User: What surface does this nanobody cover on its target, the toxin component of a Mobiluncus mulieris toxin-antitoxin system?

Target: MSKIIPSAYKHGFTDADILCAWDNYVWQIVEVQEPPKVIRLGYDSKARALEVGGVFDSEDWLIIHAMKARKKYLQQVPMPVRGYLL

Starting nanobody: QVQLVESGGGLVQAGGSLRLSCAASGRTFSNYDMGWFRQAPGKEREFVAAIYWSDGSTYYADSVKGRFTISRDNAKNTVYLQMNSLKPEDTAVYYCAAHPKDLRFPSYPSVWLYWGQGTQVTVSS

Predicted complex (target, then binder):
Amino acid sequence: MSKIIPSAYKHGFTDADILCAWDNYVWQIVEVQEPPKVIRLGYDSKARALEVGGVFDSEDWLIIHAMKARKKYLQQVPMPVRGYLL
Amino acid sequence: QVQLVESGGGLVQAGGSLRLSCAASGRTFSNYDMGWFRQAPGKEREFVAAIYWSDGSTYYADSVKGRFTISRDNAKNTVYLQMNSLKPEDTAVYYCAAHPKDLRFPSYPSVWLYWGQGTQVTVSS
Repeated sequence: MSKIIPSAYKHGFTDADILCAWDNYVWQIVEVQEPPKVIRLGYDSKARALEVGGVFDSEDWLIIHAMKARKKYLQQVPMPVRGYLL
Repeated sequence: QVQLVESGGGLVQAGGSLRLSCAASGRTFSNYDMGWFRQAPGKEREFVAAIYWSDGSTYYADSVKGRFTISRDNAKNTVYLQMNSLKPEDTAVYYCAAHPKDLRFPSYPSVWLYWGQGTQVTVSS
């Protein structure tokens, strides 16, 4: 089960919103290889497009960041997948 | 220092078989999803197969389904690709890839975190 740390709540999203977007992501972007860090793009339980950042700590993902998805990440989604995002 | 090293490539006649191995080091990959890709000269890197951590389920590109089998041995930190009924169009450099559990869209190379250096497979007619 992914753990959410305080920095992920900075933009006011709840556990449920963050986990919905994280678990059911539409696209994932590798940010850092070591330690593994990714940005997942997904919809929360209220159909808002979120970017959710996670770091893998050898056992599970640690969610460190969550906010409304920014254009810089949305633009990296392949054209066949982009229809599932705003 | 994560490292994936492929081996078992070589020259084989059409209809033959090869088994590729991907030995992982620098960490235990038992909670990683693992995959194989290949790239022929002048072509894009293409998905071959994936095996998921969660339930051990497998997924194959249509072009290899029924001929290739992906498997893993977590005790040896190794993933395998058994290639049967090889065809000249299977000629490529084969790459191993890894990503922490719960990867989606495994057919896209850009979603995979770690890559091996590749092993050449050449299938002669």

Advisor: It covers the target's strand from Val26 to Val32, the flanking loops, and neighbouring patches around Phe56, Trp61 and Pro78, mainly using CDR3. Numbering is sequential along each chain, not by an antibody scheme. All structures and outcomes here are computed, not measured.

User: The first trial swaps the binder's tyrosine 108 to proline, in CDR3. Which binds more strongly, the variant or the start?

Advisor: Neither; they are predicted to be equivalent. Tyr108 rests against the target's Trp27 and Pro78, while proline keeps only Trp27. Contacts shift elsewhere in the loop, perhaps compensating. The start remains the working design.

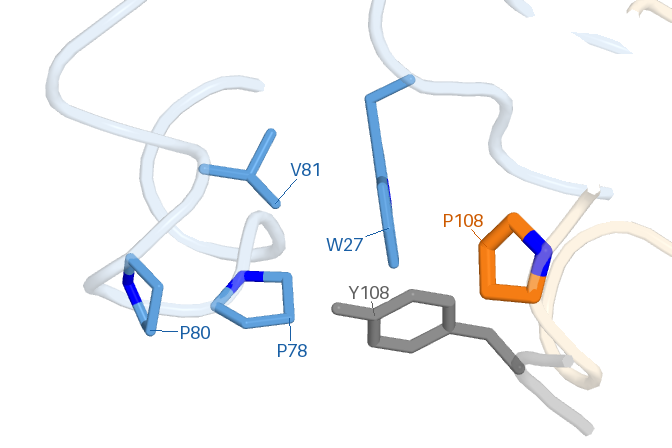
Tyrosine 108 to proline beside Trp27 and Pro78, with the old side chain gray, the new one orange and target residues blue. The close-ups each come from a single predicted structure, whose polar contacts are dashed; the discussion ignores those that don't recur across predictions.

User: Would tyrosine 108 to arginine with leucine 113 to glutamine make a stronger or weaker candidate?

Advisor: Much weaker, the prediction suggests. Leu113, also in CDR3, ordinarily nestles against the target's Val30, Gln33 and Pro36. Both swaps bring polar groups to largely nonpolar patches, but the variant has no reliable placement, and neither can be singled out.

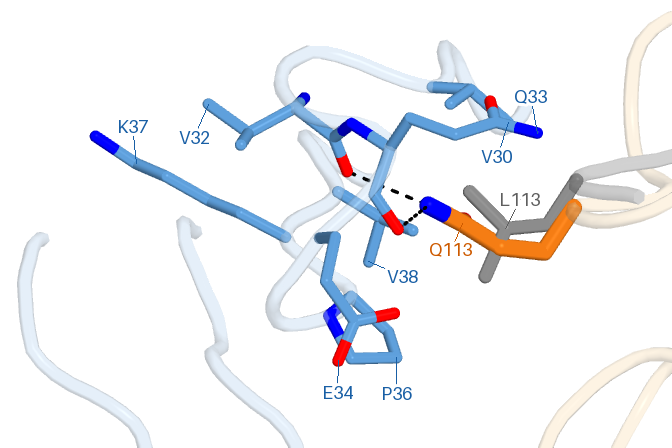
Leucine 113 to glutamine near the target's Val30, Gln33 and Pro36.

User: What is your verdict on aspartate 102 to glutamate, in CDR3?

Advisor: Favourable; predicted binding goes up. Both residues hydrogen-bond through their backbone to the target's Tyr25, so that contact doesn't explain it. The longer acid may sit better near the target's positive Arg40, though no salt bridge appears. Glu102 joins the working design.

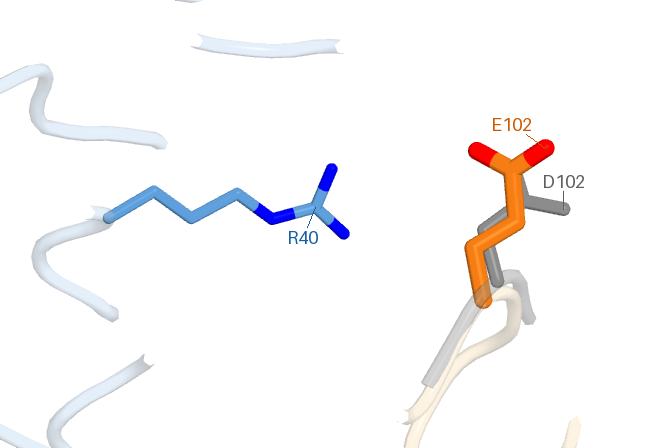
Aspartate 102 to glutamate near the target's Arg40.

User: Would leucine 103 to tyrosine plus tyrosine 108 to histidine bind more weakly or more strongly than the working design?

Advisor: Far more weakly, by prediction. The binder's Leu103 only grazes the target's Tyr25 and Gln28, while Tyr108 now lies against its Trp27, Pro78 and Val81. With no dependable model of this complex, the cause remains open.

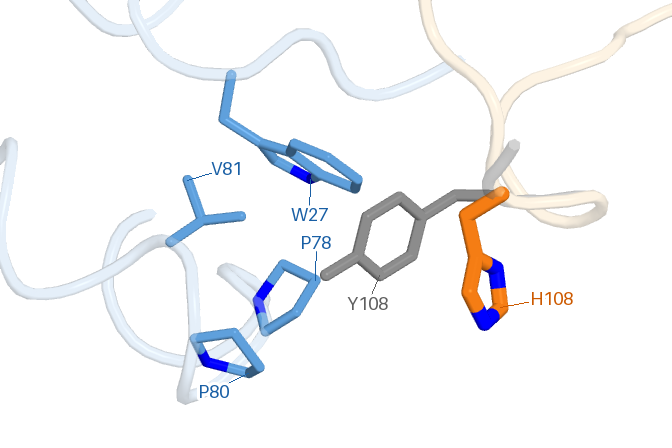
Tyrosine 108 to histidine near the target's Trp27 and Pro78, with the variant laid onto the earlier design's pose.

User: How does tyrosine 108 to glutamate rank against the working design?

Advisor: The working design is predicted to bind much more strongly. Glutamate still meets the target's Trp27 but gives up Pro78 and Val81. Proline managed with Trp27 alone, so placing a charge on this hydrophobic patch may be the greater cost.

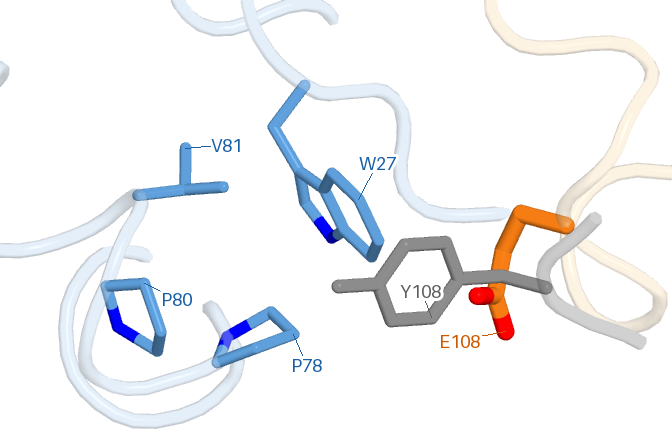
Tyrosine 108 to glutamate beside the target's Trp27, Pro78 and Val81.

User: Is histidine 99 to leucine, early in CDR3, a stronger or weaker candidate?

Advisor: Weaker, it seems from the model. His99 hydrogen-bonds to the target's Gln28. Leucine's side chain cannot, and it merely brushes Gln28 and Val30, apparently offering little in exchange.

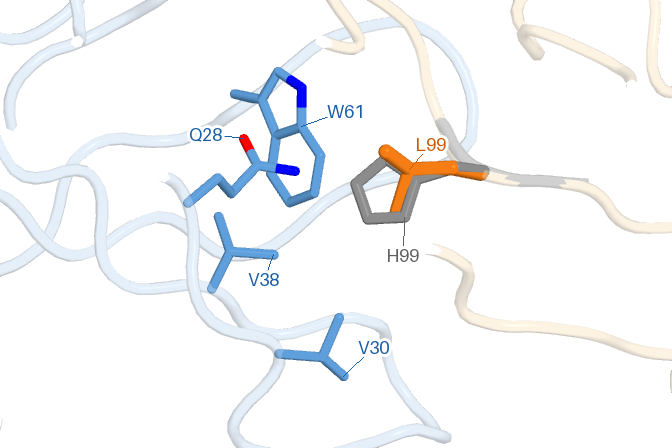
Histidine 99 to leucine near the target's Gln28 and Val30.

User: Your verdict on proline 100 to glutamate with lysine 101 to arginine?

Advisor: Very unfavourable; predicted binding drops sharply. The binder's Pro100 normally sits against the target's Pro36, Phe56 and Trp61, and Lys101 forms a salt bridge with its Asp60. An acid seems ill suited to those rings, but the variant's position is uncertain and the swaps are not separated.

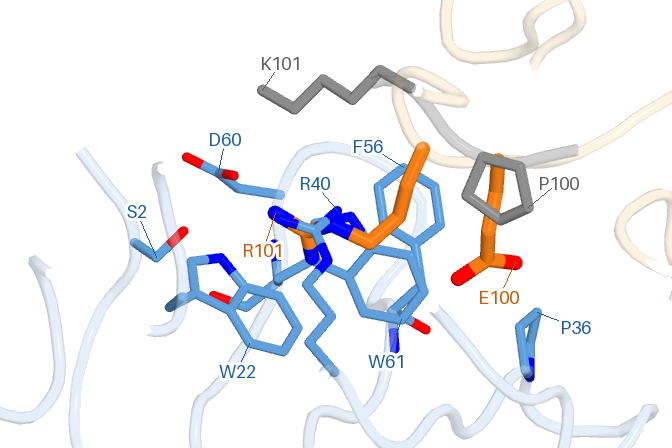
Proline 100 to glutamate and lysine 101 to arginine near the target's Phe56, Asp60 and Trp61, with the variant laid onto the earlier design's pose.

User: Would proline 100 to methionine with lysine 101 to glycine weaken or strengthen binding?

Advisor: Most likely weaken it greatly, the prediction says. No trustworthy arrangement emerges. Glycine cannot form a salt bridge with the target's Asp60, and both swaps could loosen the loop, so either might be responsible.

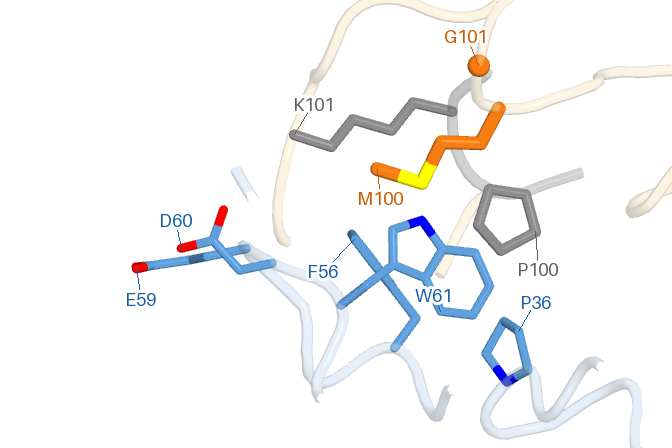
Proline 100 to methionine and lysine 101 to glycine near the target's Phe56, Asp60 and Trp61.

User: Rank tyrosine 52 to arginine plus phenylalanine 105 to tyrosine against the working design.

Advisor: The variant is predicted to be stronger. Position 52, in CDR2, makes no consistent target contact either way. In CDR3, Tyr105 keeps phenylalanine's packing on the target's Trp27 and Val81, adds Val26, and hydrogen-bonds to Val26's backbone. Meanwhile the binder's Glu102 loses its backbone bond to the target's Tyr25. The new hydroxyl is a plausible explanation, but neither swap is tested alone. Both are carried forward.

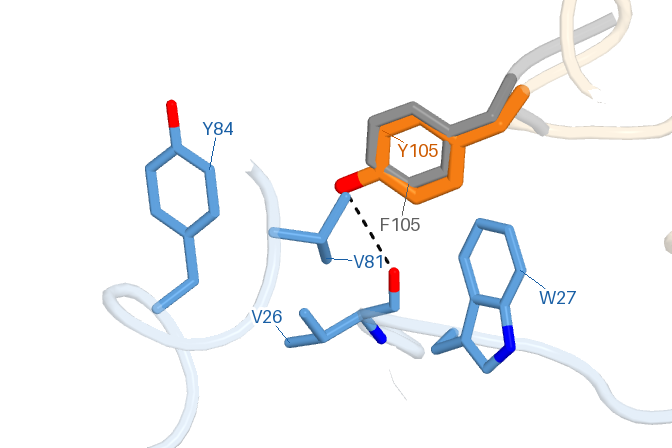
Phenylalanine 105 to tyrosine beside the target's Val26, Trp27 and Val81.

User: Does glutamate 102 to arginine give a stronger or weaker candidate?

Advisor: A much weaker one, as modelled. Both residues hardly reach the target's Tyr25 and Arg40, and the binder's Lys101 loses its packing on the target's Trp61. Reversing the charge near Arg40 could cause repulsion without close contact.

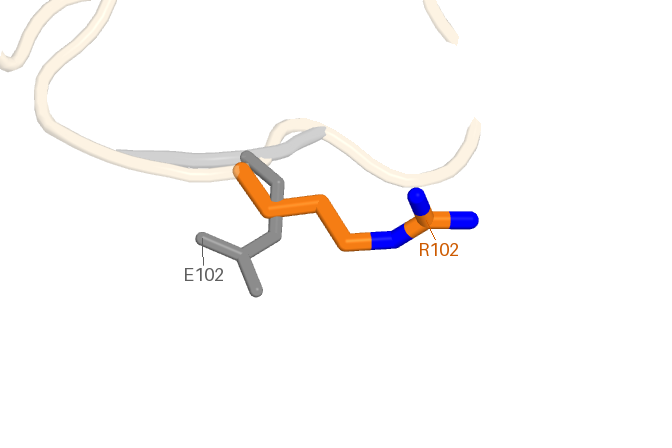
Glutamate 102 to arginine, with no target residue close enough to be drawn.

User: What verdict would you give tyrosine 108 to isoleucine?

Advisor: Strongly unfavourable for predicted binding. Isoleucine keeps no lasting hold on the target's Trp27 or Pro78, and the binder's Arg104 loses hydrogen bonds to the target's Tyr25 as the loop's contacts rearrange. Being hydrophobic is evidently not enough; tyrosine and proline may offer a ring shape that fits Trp27.

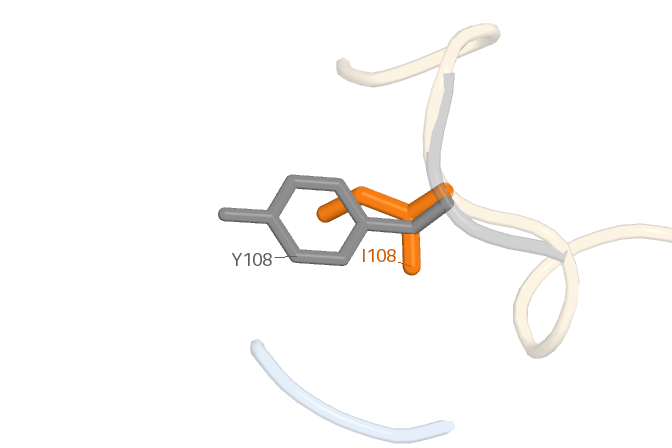
Tyrosine 108 to isoleucine, with the old binder laid onto the new pose and no target residue close enough to be drawn.

User: Would tyrosine 114 to alanine, at the end of CDR3, bind more weakly or more strongly?

Advisor: Much more weakly, most likely, going by the model. Tyr114 lies against the target's Gln33 and hydrogen-bonds to that residue's backbone and to Glu34. Alanine loses all of this, presumably lacking both the reach and the hydroxyl.

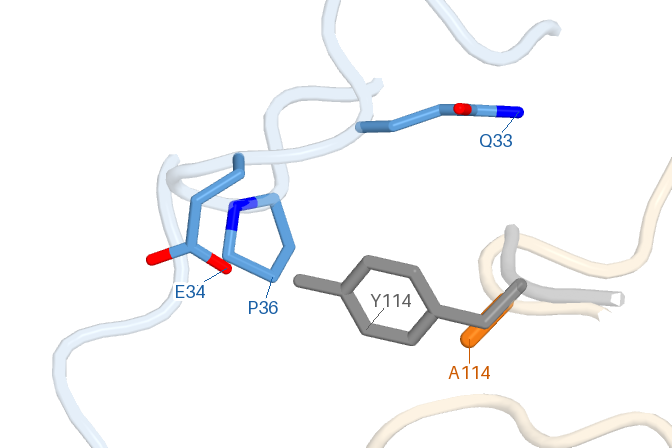
Tyrosine 114 to alanine beside the target's Gln33, Glu34 and Pro36.

User: Which is stronger, tyrosine 108 to aspartate or the working design?

Advisor: The working design, by a wide predicted margin. Aspartate scarcely meets the target's Trp27 and loses Pro78. As with glutamate, an acid seems a poor match here, and contacts gained by the binder's Asn31 and Lys101 don't make up for it.

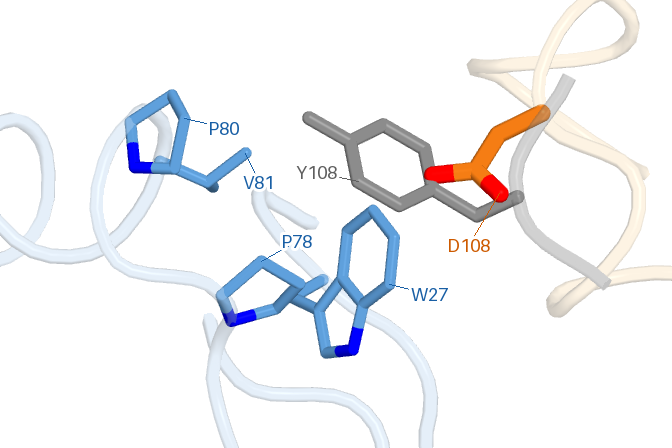
Tyrosine 108 to aspartate near the target's Trp27 and Pro78.

User: Is proline 100 to arginine with leucine 113 to methionine a stronger or weaker candidate?

Advisor: Far weaker, according to the prediction. Both original residues touch the target's Pro36, with Pro100 also against its Phe56 and Trp61. The variant settles into no convincing position, so this trial alone cannot say which swap matters.

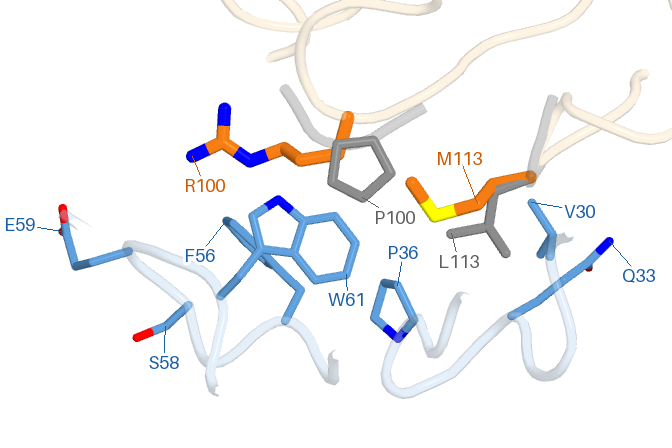
Proline 100 to arginine and leucine 113 to methionine near the target's Gln33, Pro36, Phe56 and Trp61.

User: And the verdict on glutamate 102 to methionine?

Advisor: Unfavourable; predicted binding falls a long way. Methionine restores the backbone hydrogen bond to the target's Tyr25, though the binder's Pro100 slips off the target's Pro36. Since neutral and positive replacements both fare badly, the negative charge probably matters more than that bond.

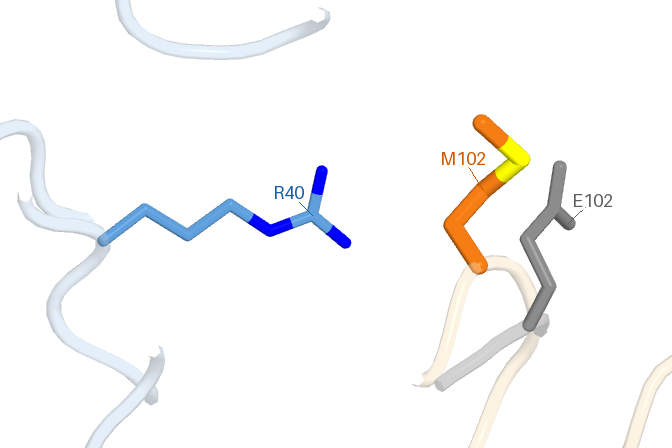
Glutamate 102 to methionine near the target's Arg40.

User: Would lysine 101 to arginine plus leucine 103 to arginine be weaker or stronger?

Advisor: Much weaker, computationally. Lys101 engages the target's Phe56, Glu59, Asp60 and Trp61, whereas Leu103 has little contact. The variant cannot be placed with confidence, so contacts offer no explanation.

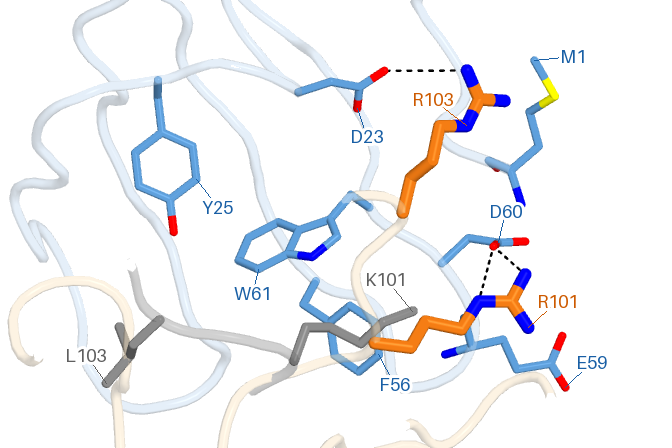
Lysine 101 to arginine and leucine 103 to arginine near the target's Tyr25, Asp60 and Trp61.

User: Rank lysine 101 to arginine plus arginine 104 to tyrosine against the working design.

Advisor: Their predicted binding looks equivalent. Arg101 reproduces lysine's contacts, including the salt bridge to the target's Asp60. Tyr104, like arginine, lies against the target's Tyr25 and bonds to it through its own backbone, but its other hydrogen bond moves from Tyr25's backbone to Asp23's. Arg101 thus looks tolerable, casting suspicion on its earlier partners at 100 and 103. Neither swap is kept.

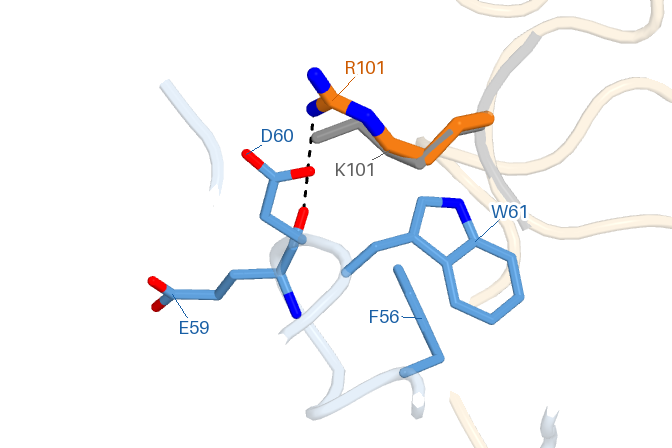
Lysine 101 to arginine beside the target's Phe56, Glu59, Asp60 and Trp61.

User: Would leucine 113 to methionine alone make a stronger or weaker candidate?

Advisor: Stronger, the model suggests. Methionine preserves the backbone hydrogen bond to the target's Gln33 and the packing on Gln33 and Pro36, and also reaches Val30. Its longer, flexible chain may fill this patch better, even though the binder's Pro100 loses the target's Pro36 and Tyr114 loses its bond to the target's Glu34. Met113 is kept, and the result implicates Arg100 in their earlier pairing.

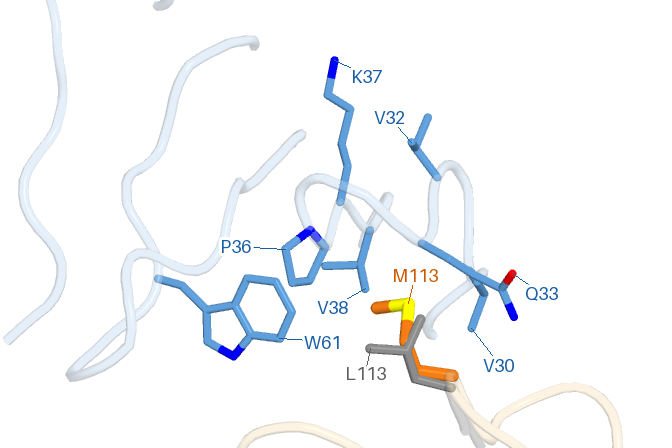
Leucine 113 to methionine among the target's Val30, Gln33 and Pro36.

User: Which design comes out best overall?

Advisor: The one carrying Arg52, Glu102, Tyr105 and Met113. It has a confidently modelled interface and is predicted to bind far better than the start.

Final nanobody: QVQLVESGGGLVQAGGSLRLSCAASGRTFSNYDMGWFRQAPGKEREFVAAIRWSDGSTYYADSVKGRFTISRDNAKNTVYLQMNSLKPEDTAVYYCAAHPKELRYPSYPSVWMYWGQGTQVTVSS

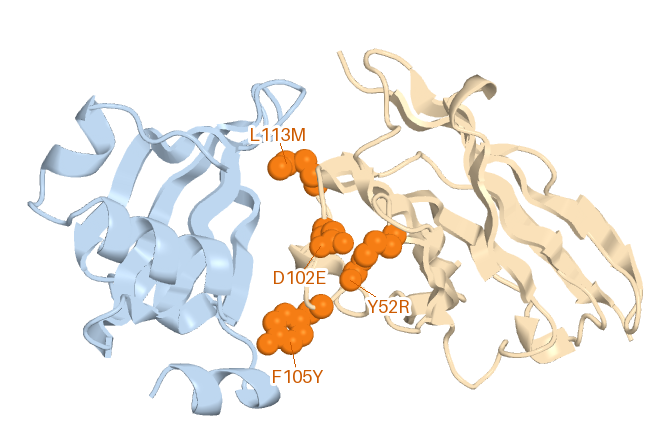
The final complex, with the target pale blue, the binder pale orange and side chains that differ from the start as orange spheres.

User: What does this target want from a binder?

Advisor: The predictions favour an interface carried by CDR3. Around the target's Trp27, they favour tyrosine at binder position 108, with proline tolerated, and probably tyrosine at 105, although that gain is shared with Arg52. The target's Val30, Gln33 and Pro36 suit a flexible hydrophobic methionine at 113, with Tyr114 alongside Gln33.

They also favour a hydrogen-bonding His99 for the target's Gln28, a compact Pro100 against its Phe56 and Trp61, a positive side chain at 101 for its Asp60, and an acid at 102, preferably glutamate, near its Arg40.

They argue against acids or isoleucine at 108, leucine at 99, arginine or methionine at 102, and alanine at 114. Replacing Pro100 or Leu103 also looks risky, though that evidence comes only from paired swaps.